Scientist: The target is Protease I from Sphingomonadaceae: MQTKVLIMASSGFEQDELFVPLERLRAAGCEVKLAAPSRDPIRATVLDDPGRWITPDLSIAEADAAEWDALLLPGGLINPDHLRTDAAAVALVRAFLKGDKAVGAICHGPWLLIEADGVRGRQVTGWRSIRTDLRNAGGMFSDGPVVRDGKLVTAVGPQDSAAFADALLAAAKESLTFPA

The starting binder is this nanobody, numbered sequentially along its chain, as is the target: QVQLQESGGGLVQAGGSLRLSCTTSGFTDDNDWDSWFRQAPGEEREFVGEIKLKDGSTRYADSVKGRFTISRDNAKNTFYLQMNSLKTEDTAVYYCARLGVIRLLGFLYFKLDPWGQGTQVTVSS

The two are predicted to dock like this:
């Protein structure tokens, strides 16, 4: 049974926080697809500069949480700042959380969890600049680098992208198996 | 505000060459990028390559590296896609685009202008 992971991003995502998990999860045998506000190409950032382009597989409006085992939310600054104000993006996060799917958010990506009211009472981390945001939303902040609370996985920054992807995959696989 | 017009498409045999042109009008910002995208039938638009206006640095998609070259003629407000060693999988409508990059108070913003009609490239076997 192939694990299916949806990445959701807009332009302004941190390059390694999308591409490292994408490549790593595919190498592990996962089906990985990208949802974005439209099907037009989106562009990474690397610190203050534009990075690589990637073409989404579908729009956010076309995504159905029931079809996926995990949602992966890369950071950057522009990407989650834009998506947290997009009602369809926030609704998709809520759908994954309500469906007891694995959800991962890295760097500033946890802003989307905050909008979805998905961190209350949970052990979480994120980029250091959003520590107080996470606490104000009811989260129990840890310094990372990767924090797992059940099916919720959060991570600090681009250097943690590989470990973040591994933890998210582990969480997704637990929901697919029954003990004998 | 920026208007882009593609030209130079046509029919060419595999292994052949073709040069596309994109004429830009309107204001030019050195921080902008001029880019080529393409869309094959039944597929989404994909990035092909780009050139930064300020310093002429270029980036290419892996599928075209070594075969395609982008250049710019600043005097004519025109940039080019030189396509060599063409393959049948290069068949697509090619679009040029200007990515506006705005740095305001330390924030980075992107603005992509609306797509034009494109120019058809057909590579026959």
């Amino acid at each position: 049974m192939q694990t299916k992971v949806l990445i959701m991003a807009s332009s302004g995502f941190e390059q390694d926080e999308l591409f490292v998990p994408l490549e790593r999860l595919r190498a592990a045998g996962c089906e990985v697809k990208l949802a974005a506000p439209s099907r037009d190409p989106i562009r990474a950032t690397v610190l203050d500069d534009p990075g690589r382009w990637i073409t989404p597989d579908l729009s956010i409006a076309e995504a159905d949480a029931a079809e996926w085992d995990a949602l992966l939310l890369p950071g950057g600054l522009i990407n989650p700042d834009h998506l947290r104000t997009d009602a369809a993006a926030v609704a998709l996060v809520r759908a994954f959380l309500k469906g007891d799917k694995a959800v991962g958010a890295i760097c500033h990506g946890p802003w989307l969890l905050i909008e979805a009211d998905g961190v209350r009472g949970r052990q979480v981390t994120g980029w250091r600049s959003i520590r107080t945001d996470l606490r104000n939303a009811g989260g129990m902040f840890s310094d990372g680098p990767v924090v797992r609370d059940g099916k919720l996985v959060t991570a600090v920054g681009p250097q943690d992208s590989a470990a973040f992807a591994d933890a998210l995959l582990a969480a997704a696989k637990e929901s697919l198996t029954f003990p004998a | 505000q920026v208007q882009l017009q593609e030209s130079g498409g046509g029919l060419v045999q595999a292994g052949g060459s073709l040069r596309l042109s994109c004429t830009t009008s309107g204001f030019t910002d050195d921080n902008d990028w001029d880019s080529w995208f393409r869309q094959a039938p039944g597929e989404e638009r994909e990035f092909v390559g780009e050139i930064k206006l300020k310093d002429g640095s270029t980036r290419y998609a892996d599928s075209v590296k070594g075969r395609f070259t982008i250049s710019r003629d600043n005097a004519k407000n025109t940039f080019y896609l030189q396509m060599n060693s063409l393959k049948t999988e290069d068949t697509a409508v090619y679009y040029c685009a200007r990515l506006g990059v705005i740095r305001l108070l330390g924030f980075l913003y992107f603005k992509l202008d609306p797509w034009g009609q494109g120019t058809q490239v057909t590579v026959s076997s």

Colleague: None of these binders has been made or tested, so all structures and binding effects are predictions.

Scientist: The binder's W33, in CDR1, only grazes target R43 and P50. True or false: W33->F would boost affinity.

Colleague: True, predicted affinity goes up, and the mutation is kept. F33 packs against target P50. In the binder's CDR3, L108 trades target I78 for P50, while F107 and Y109 pick up I78. The smaller ring may let the neighbouring loop settle more closely.

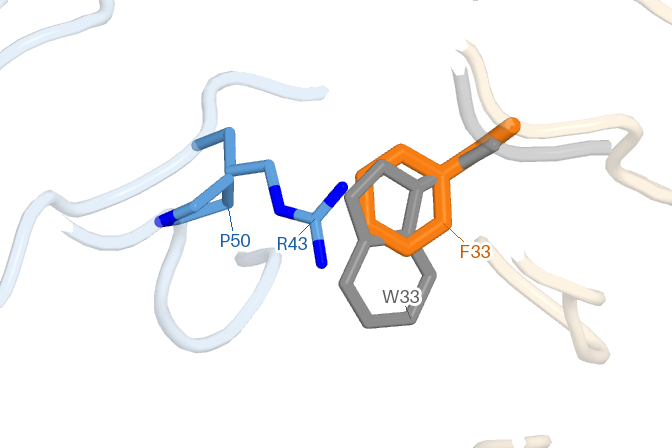
W33->F beside target R43 and P50, with the old side chain gray, the new one orange and target residues blue. Dashes in these pictures mark polar contacts in a single prediction; a bond that most other predictions lack is treated as absent in the text.

Scientist: That F33 now rests on target P50. Is the F33->E variant worse at binding than the best design so far?

Colleague: Yes, it is predicted to be worse, so F33 stays. The glutamate forms a salt bridge with target R43 but gives up P50. Nonpolar packing seems worth more here than another charge pair.

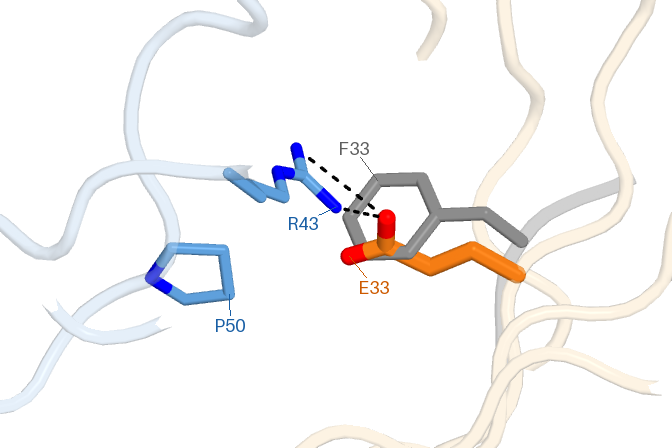
F33->E with target R43 and P50.

Scientist: In CDR3, the binder's F110 lies against target R43, T45 and P50. Would F110->Y likely compromise the binder's hold?

Colleague: Yes, the modelled hold loosens, and F110 is retained. Tyrosine keeps those contacts and adds a hydrogen bond to the backbone of target A44. That bond may not repay the cost of stripping water from the hydroxyl.

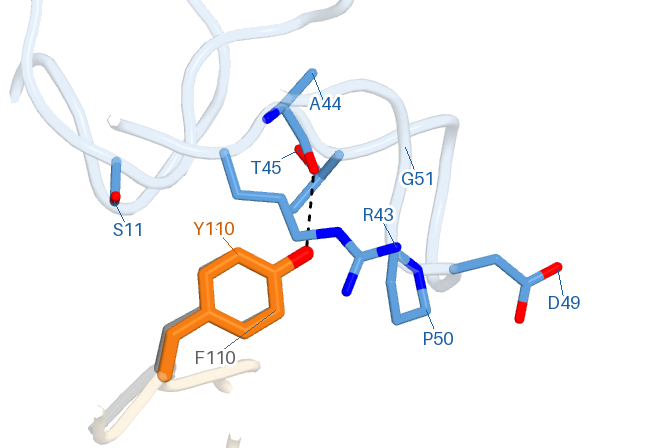
F110->Y among target residues including R43, A44, T45 and P50.

Scientist: R103, in the same binder loop, hydrogen-bonds to the backbone of target D48. How does R103->K affect the thermodynamic favourability of binding?

Colleague: It is computed to be about the same, so R103 stays. Lysine preserves that bond and adds a salt bridge to target D49. Either positive side chain appears to suit this acidic patch.

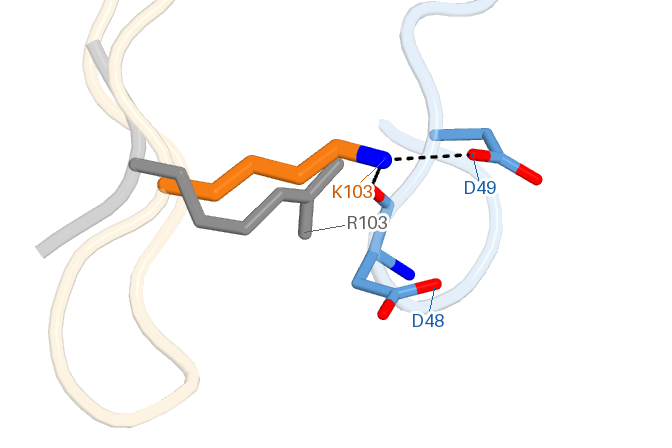
R103->K with target D48 and D49.

Scientist: The binder's F107, also in CDR3, contacts L77 and I78 on a target helix. What does F107->L do to the strength of the complex?

Colleague: Nothing notable in the prediction, and it is not adopted. Leucine reaches the same residues, suggesting that the aromatic ring is dispensable.

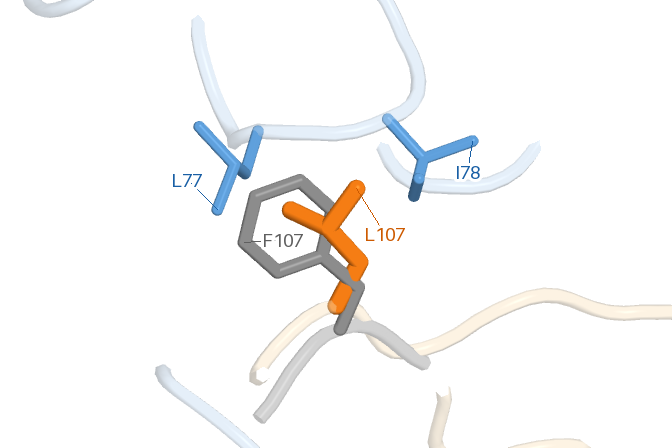
F107->L with target L77 and I78.

Scientist: F107->G removes the side chain touching target L77 and I78 altogether. True or false: this would boost affinity.

Colleague: True, predicted affinity rises, making this the best design so far. G107 hardly reaches the helix, but the binder's L112 now meets target W53. Since leucine made little difference, the benefit may come from glycine's backbone freedom or its lack of bulk.

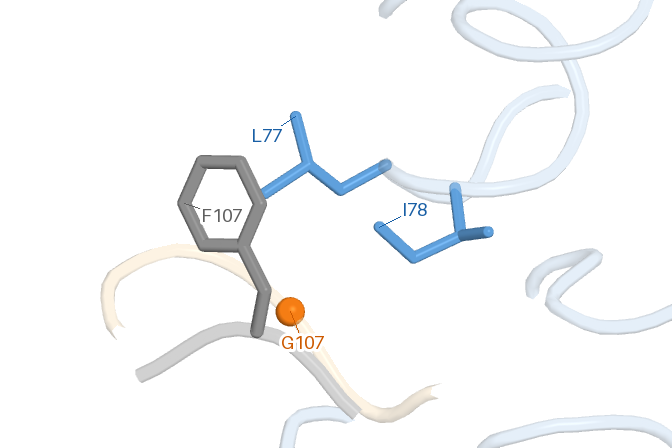
F107->G with target L77 and I78.

Scientist: The binder's L99, early in CDR3, sits against target R43 and W53. Does the L99->F variant bind worse than the best design so far?

Colleague: Yes, it is expected to, so leucine remains. F99 touches the same residues, but other binder contacts shift: R103 pairs with target D49, L108 swaps target T45 for I78, and L112 leaves target W53. The larger ring probably nudges the loop into a poorer fit.

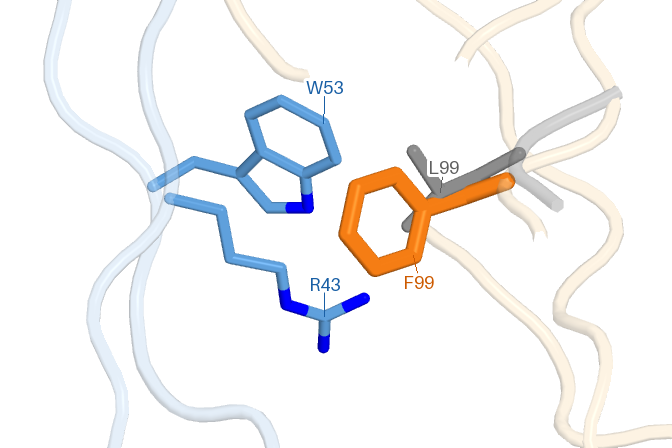
L99->F with target R43 and W53.

Scientist: D113, in the binder's CDR3, has no lasting contact with the target. Would D113->S likely compromise the hold?

Colleague: Unlikely; the hold is predicted to tighten, and S113 is carried forward. Serine makes no steady contact either, although the binder's F110 gains target S11. Removing a negative charge might help indirectly, but the contacts don't really explain the gain.

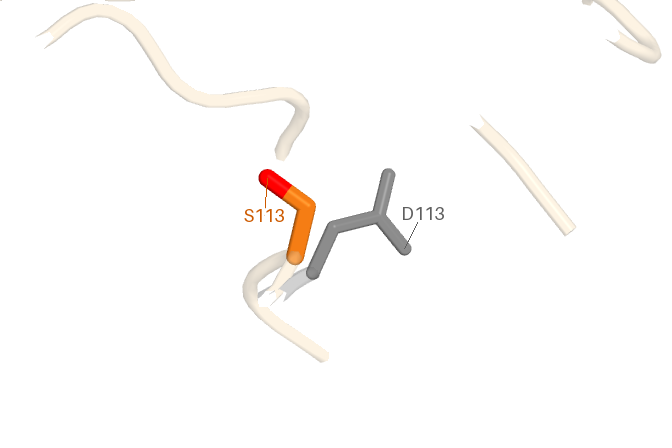
D113->S, with no target residue near enough to be drawn.

Scientist: The binder's E50, in CDR2, forms a salt bridge with target R43. How does E50->L affect the favourability of binding?

Colleague: It drops steeply in the prediction, so E50 stays. The variant cannot be placed reliably on the target, leaving its contacts unknown. Leucine cannot balance arginine's charge, which suggests that the salt bridge is an anchor.

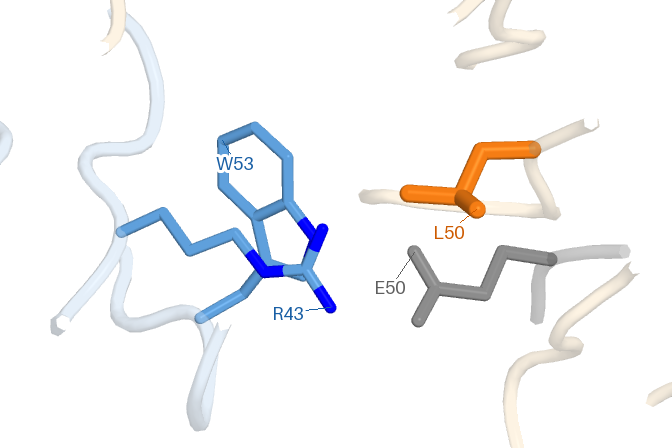
E50->L with target R43 and W53.

Scientist: Also in CDR2, the binder's R59 hydrogen-bonds to the backbone of target G51 and sits near the like-charged target R43. What does R59->Q do to the strength of the complex?

Colleague: Its computed strength hardly moves, and R59 is kept. Glutamine only brushes those residues, so relief from repulsion may offset the lost hydrogen bond.

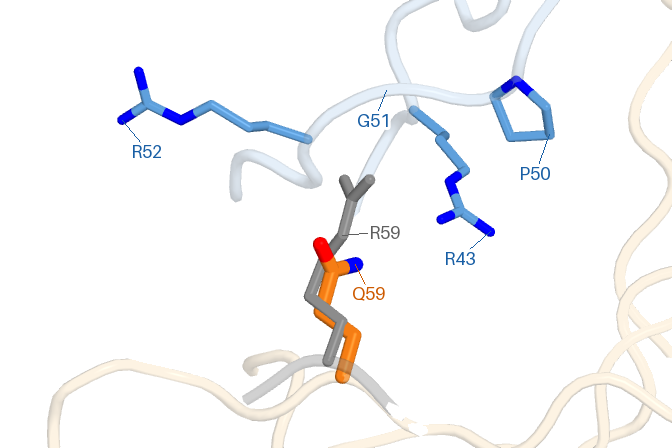
R59->Q with target R43, P50, G51 and R52.

Scientist: Back in CDR3, the binder's Y109 leans on target I78. True or false: Y109->F would raise affinity.

Colleague: False; predicted affinity stays level, and tyrosine remains. F109 only skims target I78, and the binder's F110 loses target S11. Neither those contacts nor the hydroxyl seems to contribute much.

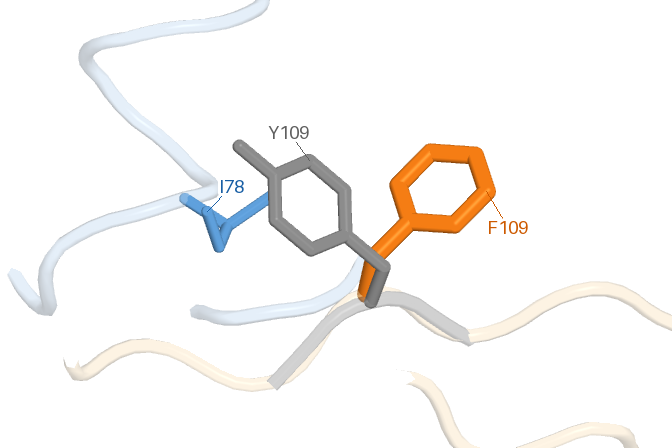
Y109->F with target I78.

Scientist: The binder's F110 now nestles against target S11, R43, T45 and P50. Is the F110->Q variant worse at binding than the best design so far?

Colleague: Yes, far worse as modelled, so it is dropped. Of those contacts, glutamine keeps only R43. It also bonds to the backbone of target A44, while the binder's R103 pairs with target D49. As with tyrosine, the A44 bond brings no net gain, so this site appears to prefer a wholly nonpolar ring.

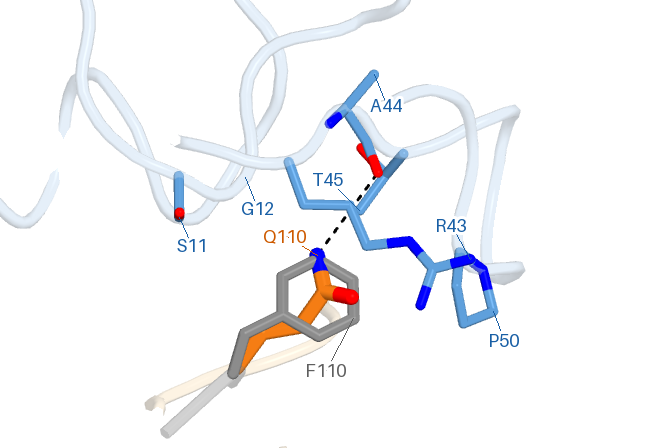
F110->Q among target residues including S11, R43, A44, T45 and P50.

Scientist: Nearby in CDR3, the binder's L108 packs against target T45, D48, D49 and P50. Would L108->H likely compromise the hold?

Colleague: Yes, the predicted hold is much weaker, and L108 stays. Histidine leaves that patch and merely grazes target I78. The binder's R59 and R103 lose their bonds to the target backbone, and its L99 loses target R43, while its Y109 and F110 reach target H82 and G12, respectively. A polar ring probably fits leucine's niche so poorly that the binder shifts.

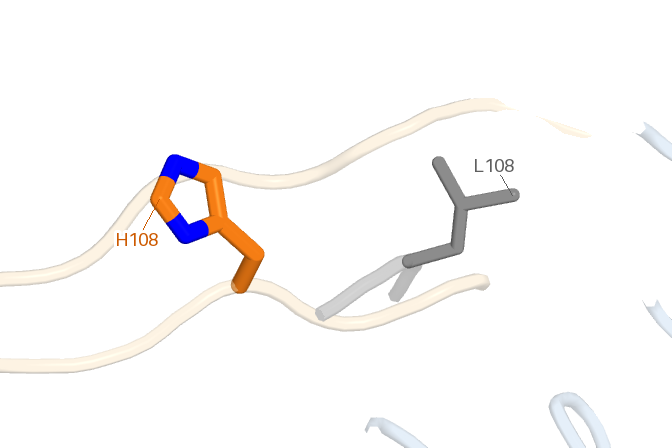
L108->H, with the old binder laid onto the new pose and no target residue near enough to be drawn.

Scientist: With G107 and S113 in place, the binder's R103 both bonds to the backbone of target D48 and forms a salt bridge with it. How does R103->K affect the favourability of binding here?

Colleague: It is essentially unaffected in the prediction, so arginine remains. Lysine simply rests against target D48 without either interaction, suggesting that these particular bonds add little.

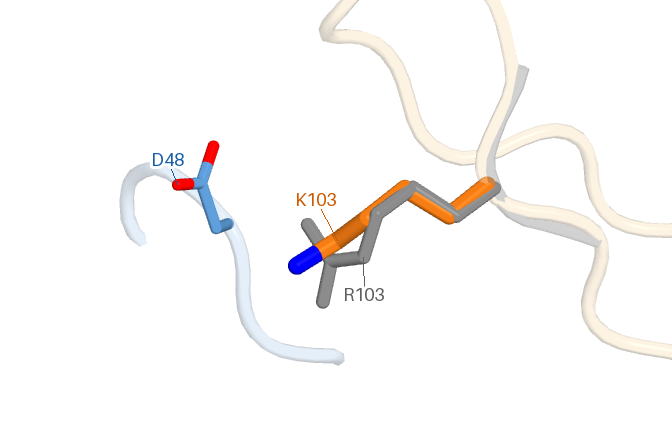
R103->K with target D48.

Scientist: In this same design, the binder's L99 still contacts target R43 and W53. What does L99->F do to the strength of the complex now?

Colleague: It weakens the modelled complex and is not kept. F99 holds those contacts and adds target P50, but the binder's L108 loses P50 and its F110 loses target R43, both picking up target I78. Again, the extra bulk seems to displace its neighbours.

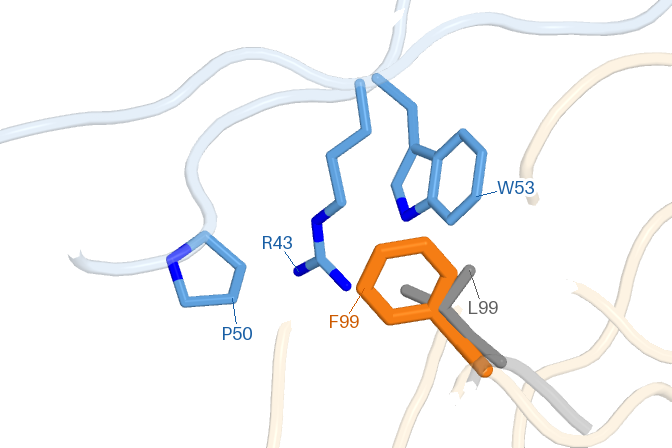
L99->F with target R43, P50 and W53.

Scientist: Which design ranks highest overall?

Colleague: The one combining W33->F, F107->G and D113->S. It is predicted to bind far better than the start, with a confidently modelled interface: QVQLQESGGGLVQAGGSLRLSCTTSGFTDDNDFDSWFRQAPGEEREFVGEIKLKDGSTRYADSVKGRFTISRDNAKNTFYLQMNSLKTEDTAVYYCARLGVIRLLGGLYFKLSPWGQGTQVTVSS

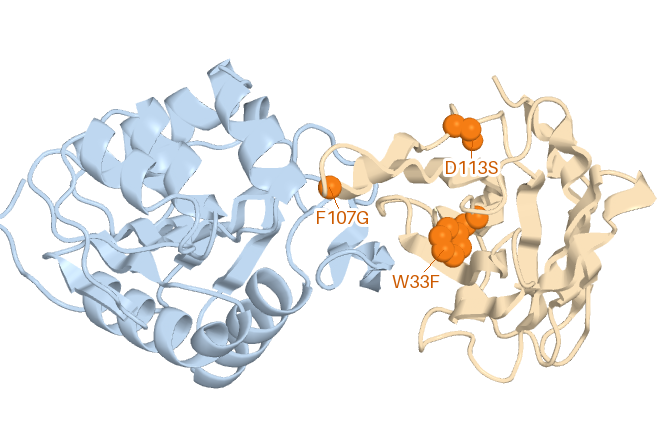
The whole final complex, with the target pale blue, the binder pale orange and the side chains that differ from the start as orange spheres.

Scientist: So what does this target want from a binder?

Colleague: The predictions favor snug nonpolar packing on the target strands bearing R43, T45, P50 and W53, together with an acidic partner for R43. On the binder, that means glutamate at 50, leucine at 108 and phenylalanine at 110, where the largest losses occur, supported by phenylalanine at 33 and leucine at 99. Glycine at 107 and serine at 113 are favored despite little direct contact, while 59, 103 and 109 tolerate the substitutions tried.

The binder's framework also takes part, though no mutation probes it. Its F37 and F47 cover target W53, its E44 pairs with target R39, and its R45 and W115 engage target D40.

The predictions argue against removing the binder's charge at 50, adding bulk at 99, or putting polar groups at 33, 108 or 110, even where they offer a new hydrogen bond or salt bridge.